The target is a protease inhibitor I42 family protein from Cyanophyceae, or possibly one domain of it.

Target sequence: MSEITLTQADNGRTIDIWVGDRLDVNLRENPTTGFQWGIDQNNDEVLRVEGAEYISPTTSPIGGAGQRTFTFIGQQSGTAELRLKLWREWQGESSVVERFTVTIQVHD

Starting minibinder sequence: MKVKTVTVKARKISEEEIEKIAEEFSISEELLKDVIMGALFNVEKGREVINLSPEEADELNAGIFIKDNSFKDGELTLILGVIQ

All structures and binding outcomes described here come from computation, and none from experiment.

Round 1 applies F41L + R47F to the starting design, the first template. Binder F41, in helix 2, rests against target E89 and W90, while binder loop residue R47 forms a salt bridge with target E89. The F41L + R47F variant is predicted to lose much of its affinity. No reliable bound arrangement emerges. Losing the aromatic ring or the charge pair could each matter, and the two cannot be separated here.

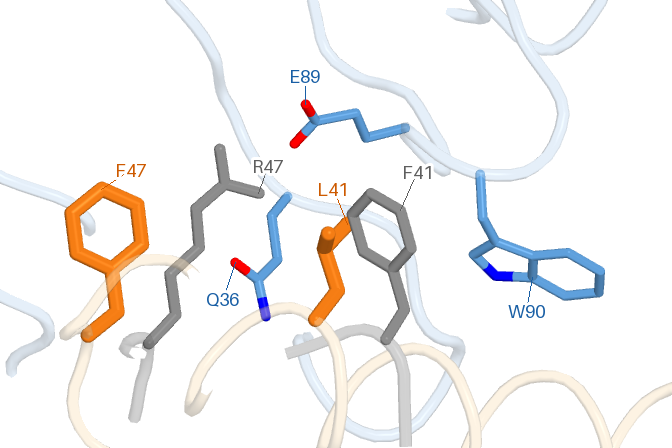
F41L + R47F beside target Q36, E89 and W90, with old side chains gray, new ones orange and target residues blue. Only one of the repeated predictions is pictured each time, with dashes for its possible hydrogen bonds; the text goes by what most predictions agree on, which may be fewer bonds.

Round 2 tests G38W + L60I. Binder G38, in helix 2, only grazes target W90, and binder L60, in helix 3, lies against target N30 and P57. After G38W + L60I, the computed affinity is far lower, and the binder cannot be placed with confidence. Tryptophan may not fit where glycine sat, or the β-branched isoleucine may pack less well than leucine.

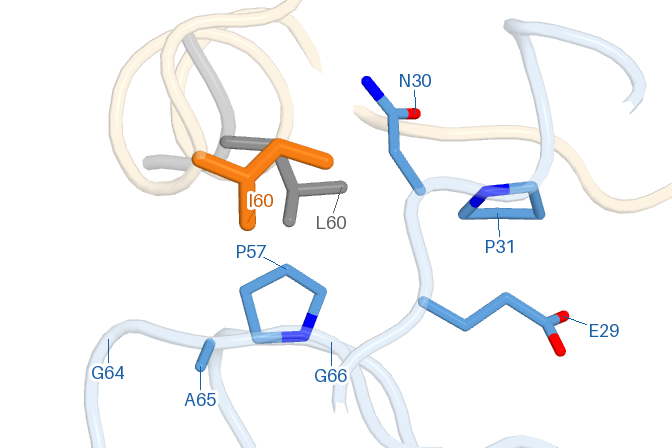
L60I with target E29, N30, P31, P57 and G64 to G66.

Round 3 makes K33R in helix 2, where the lysine has no consistent target contact. The sequence containing K33R is predicted to bind about as tightly as the template. Arginine keeps the charge and also makes no lasting contact, which probably explains the tolerance. The edit is not retained.

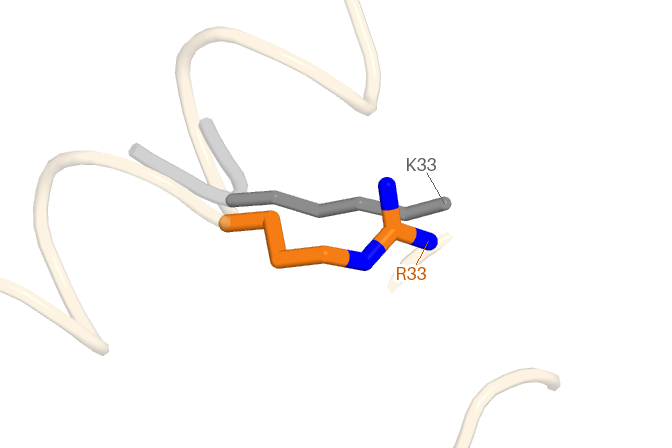
K33R, with no target residue near enough to draw.

Round 4 combines E59D + A62Y. Binder E59, in helix 3, touches target G64, and binder loop residue A62 sits against target T32. Variant E59D + A62Y is annotated as affinity-lowering in the prediction, and its placement is uncertain. Tyrosine may crowd a site suited to a methyl group, although the shorter reach of aspartate could also contribute.

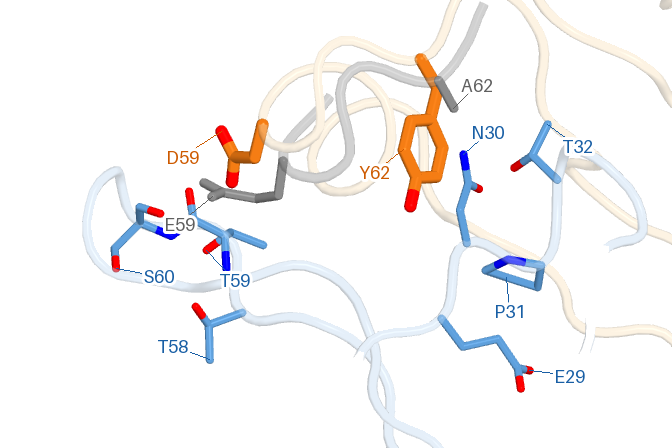
E59D + A62Y near target E29 to T32 and T58 to S60.

Round 5 introduces R47P, replacing the loop arginine that pairs with target E89. When R47P is modeled, the complex is strongly destabilized, with no dependable binding geometry. Proline cannot form the salt bridge and also restricts the backbone, so either lost polar contact or a distorted loop may be responsible.

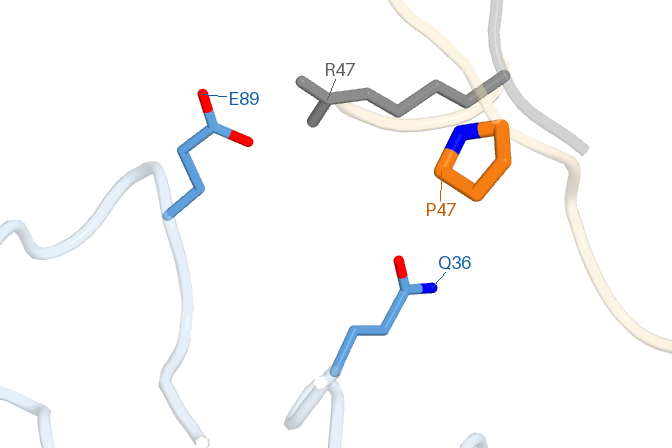
R47P with target Q36 and E89.

Round 6 tests E16K + D34N. Binder E16, in helix 1, has no regular target contact. Binder D34, in helix 2, packs and forms a salt bridge with target R88 and hydrogen-bonds to target Q91. The computed call for E16K + D34N is that binding is sharply up, and this variant becomes the template.

K16 still makes no steady contact. N34 gives up the salt bridge but packs against target R88 and W90 and hydrogen-bonds to target W90 and Q91. Elsewhere, binder M37 meets target W90, binder N42 hydrogen-bonds to target Q36, and binder K45 pairs with target E89. The amide, which both donates and accepts hydrogen bonds, may seat helix 2 better, but this round alone cannot divide the credit between the edits.

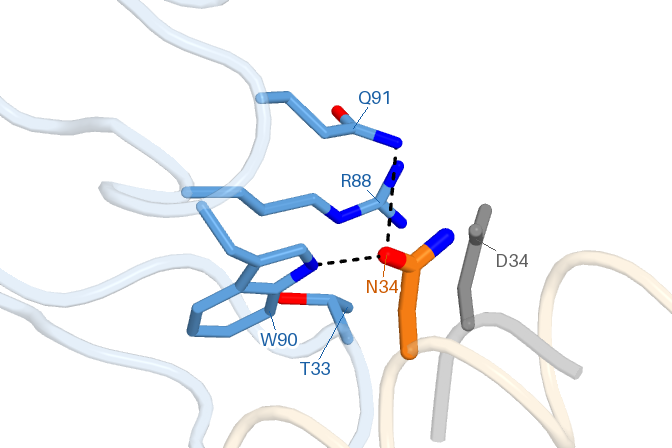
D34N with target T33, R88, W90 and Q91.

Round 7 applies N34R + E59M. Binder N34 engages target R88, W90 and Q91, while binder E59 now only brushes target G64. The N34R + E59M variant loses a great deal of predicted affinity and has no well-defined position on the target. Arginine plausibly disrupts the short-range hydrogen bonds and repels target R88, though an effect of methionine is not excluded.

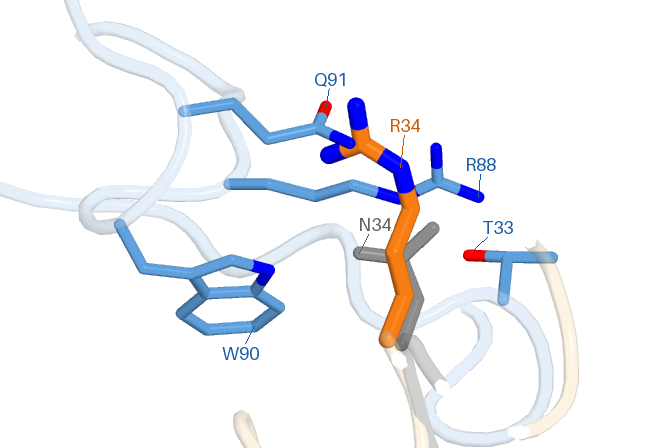
N34R, overlaid on the template's pose, with target T33, R88, W90 and Q91.

Round 8 pairs E30F + R47E. In this template, binder E30 of helix 2 forms a salt bridge with target R88, and binder R47 lies near the similarly charged target R68. After E30F + R47E, the expected affinity is lower. F30 makes only glancing contact with target R88 and Q91, and E47 finds no stable partner. The variant thus gives up one salt bridge without gaining another at target R68, which may explain the decline.

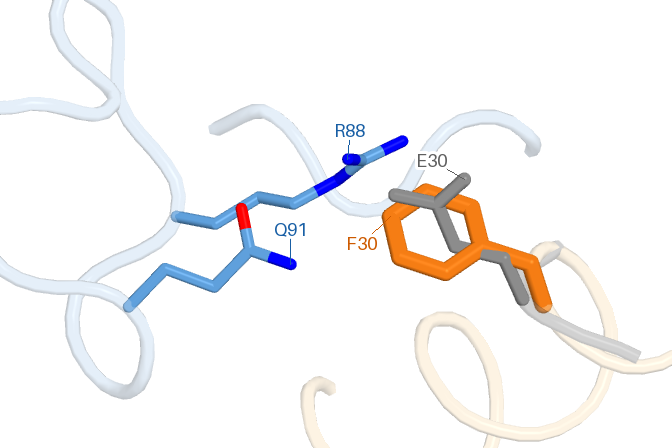
E30F with target R88 and Q91.

Round 9 makes I50N + E56R. Binder loop residue I50 lies against target P31 and Y54, and binder E56, in helix 3, hydrogen-bonds to target S56 and touches target P57. The sequence containing I50N + E56R is predicted to bind far more loosely, with no trustworthy docking arrangement. One edit puts a polar group against two hydrophobic rings and the other removes a hydrogen-bond acceptor, so either could account for the loss.

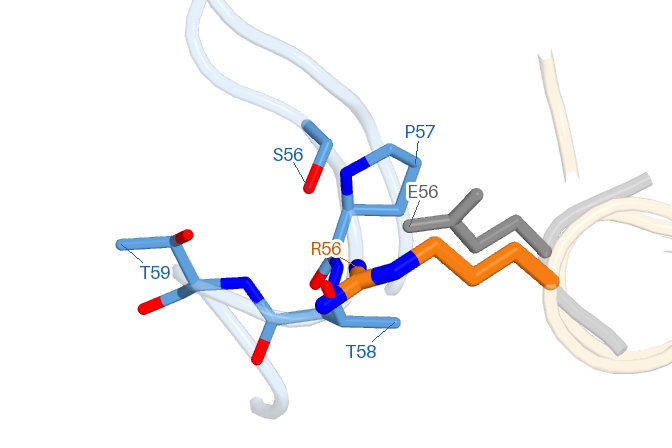
E56R, overlaid on the template's pose, with target S56, P57, T58 and T59.

Round 10 tests L31F in helix 2, where leucine lightly touches target T32 and T33. Variant L31F is annotated as affinity-lowering by the computation. The phenylalanine skims target R88 instead of the threonines. Such faint contacts do not clearly explain the result.

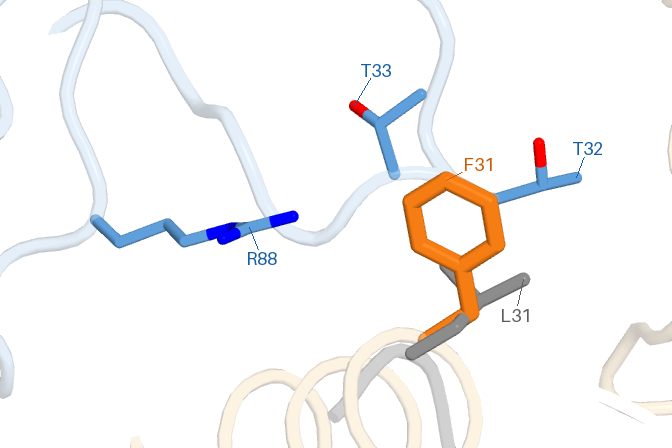
L31F with target T32, T33 and R88.

Round 11 makes N34D, restoring the starting residue while keeping binder K16. The asparagine packs against target R88 and W90 and hydrogen-bonds to target W90 and Q91. When N34D is modeled, the complex is destabilized. D34 recovers the salt bridge to target R88 and keeps the bond to target Q91, but no longer engages target W90. Also lost are the contacts of binder N42, K45 and L52 with target Q36, E89 and P31, respectively.

This single edit credits N34 with at least part of the round 6 gain. A neutral amide that supports the wider interface appears to be worth more here than one salt bridge.

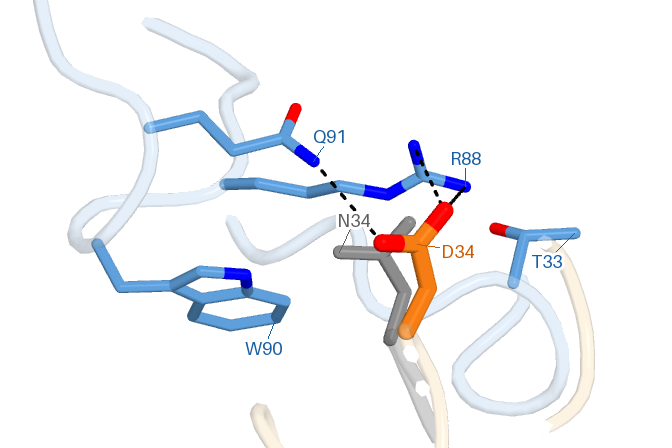
N34D with target T33, R88, W90 and Q91.

Round 12 introduces F65Y in strand 2, where phenylalanine has only marginal contact with target T32. The predicted call for F65Y is that binding is essentially flat. Tyrosine makes the same light contact, and its hydroxyl apparently adds nothing useful. The template is unchanged.

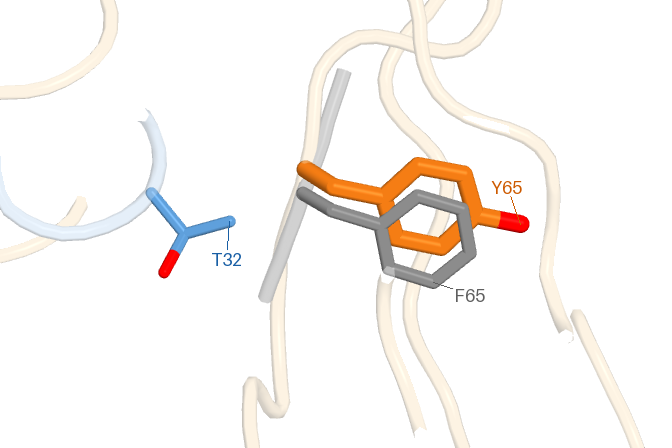
F65Y with target T32.

Round 13 combines N34K + V35A in helix 2. Binder N34 contacts target R88, W90 and Q91, and binder V35 grazes target T32. The N34K + V35A variant is expected to lose much of its affinity, and its bound position is unresolved. As in round 7, a long cationic side chain beside target R88 is a plausible cause, but the smaller residue at binder position 35 may also weaken packing.

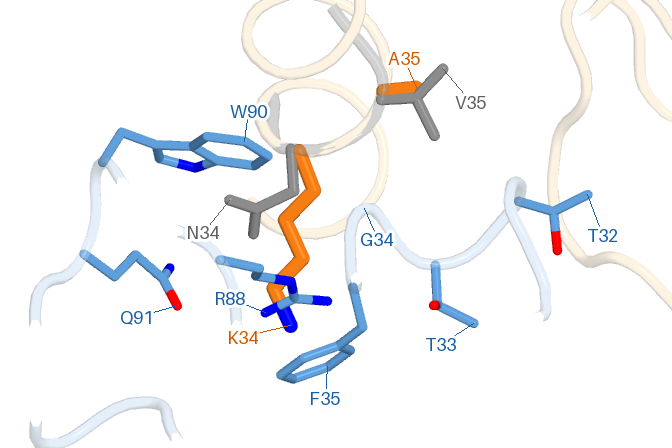
N34K + V35A, overlaid on the template's pose, with target T32 to F35, R88, W90 and Q91.

Round 14 makes I64R in strand 2, where isoleucine scarcely reaches target T32. After I64R, the modeled affinity is much lower, and no convincing complex forms. The target contact seems too slight to explain this. A charge at this hydrophobic position may instead disturb the binder's own fold.

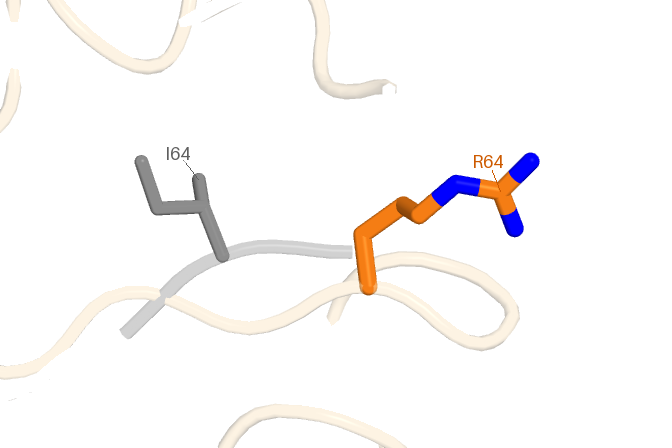
I64R, overlaid on the template's pose, with no target residue near enough to draw.

Round 15 tests N42D in helix 2, where asparagine hydrogen-bonds to target Q36. The sequence containing N42D is predicted to bind more tightly and becomes the template. D42 keeps that bond, and the backbone of binder G38 gains another to the same glutamine. A carboxylate is a stronger acceptor and may also suit the nearby target R68, although no salt bridge is seen. The amide-to-acid swap that is unfavorable at binder position 34 is therefore favorable here.

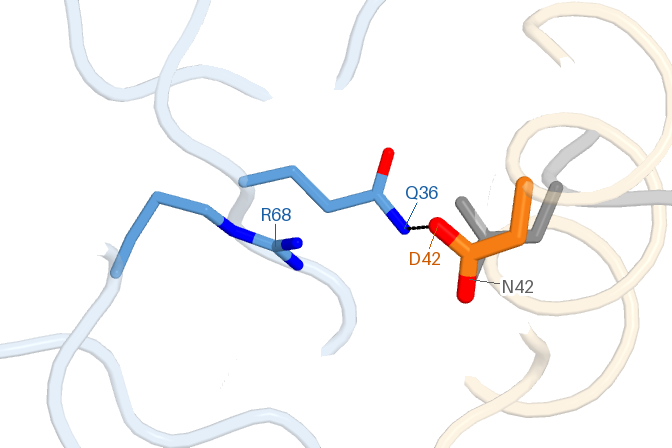
N42D with target Q36 and R68.

Round 16 makes A62L, replacing the loop alanine that sits against target T32. Variant A62L is annotated as strongly affinity-lowering in the prediction. Leucine only skims target P31, T32 and T33. Binder R47, L52 and L60 gain contacts with target Q36, P57 and P31, respectively. However, hydrogen bonds are lost between the binder G38 backbone and target Q36, binder R47 and the target W37 backbone, and binder E56 and target S56. The larger side chain probably shifts the binder on the target, consistent with the crowding suggested for tyrosine in round 4.

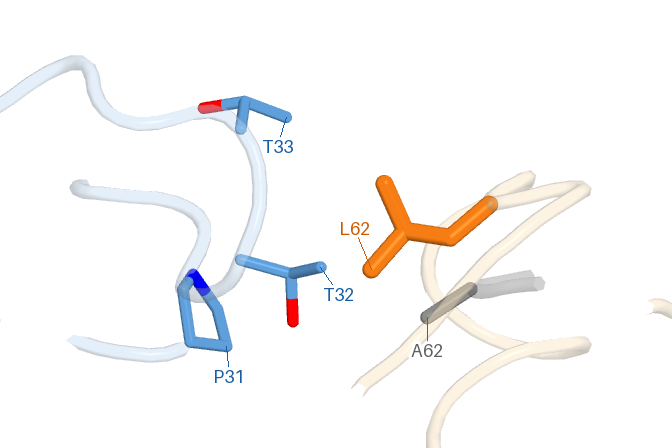
A62L with target P31, T32 and T33.

The best design overall is the round 15 template, carrying E16K + D34N + N42D. Its interface is modeled with confidence, and its predicted binding is far better than that of the starting design.

Final minibinder sequence: MKVKTVTVKARKISEKEIEKIAEEFSISEELLKNVIMGALFDVEKGREVINLSPEEADELNAGIFIKDNSFKDGELTLILGVIQ

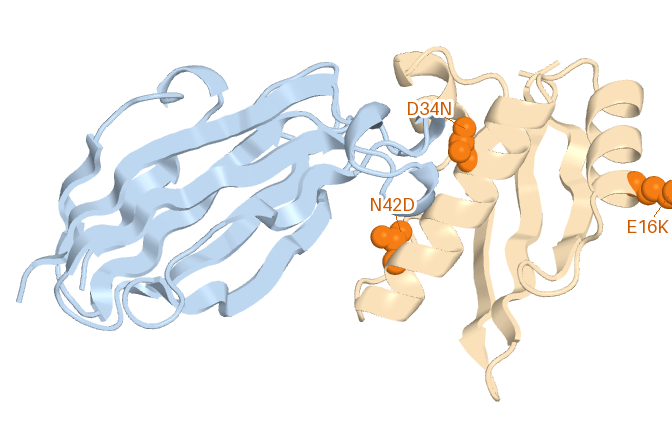
The final complex, with the target pale blue, the binder pale orange and side chains that differ from the start as orange spheres.

The predictions favor a binder whose helix 2 engages target R88 to Q91 and Q36. Binder position 34 does best with a neutral amide that hydrogen-bonds to target W90 and Q91, and position 42 with an acid facing target Q36. Binder M37 and F41 supply nonpolar packing against target W90, binder E30 and K45 pair with target R88 and E89, and the binder G38 backbone bonds to target Q36. In the following loop, binder R47 reaches the target W37 backbone despite lying against target R68.

The rest of the modeled interface places hydrophobic binder I50 against target P31 and Y54, binder L52 against target P31, and binder L60 against target N30, P57 and A65. Binder E56 accepts hydrogen bonds from target S56 and T58, and the small binder A62 fits against target T32. Many of these preferences rest on modeled contacts or paired edits alone.

Single edits argue against phenylalanine at binder position 31, aspartate at 34, proline at 47, leucine at 62 and arginine at 64. Paired edits suggest, less firmly, avoiding positive charge at binder positions 34 and 56, bulk at 38 and polarity at 50. Conservative swaps at binder positions 33 and 65 are tolerated but bring no predicted gain.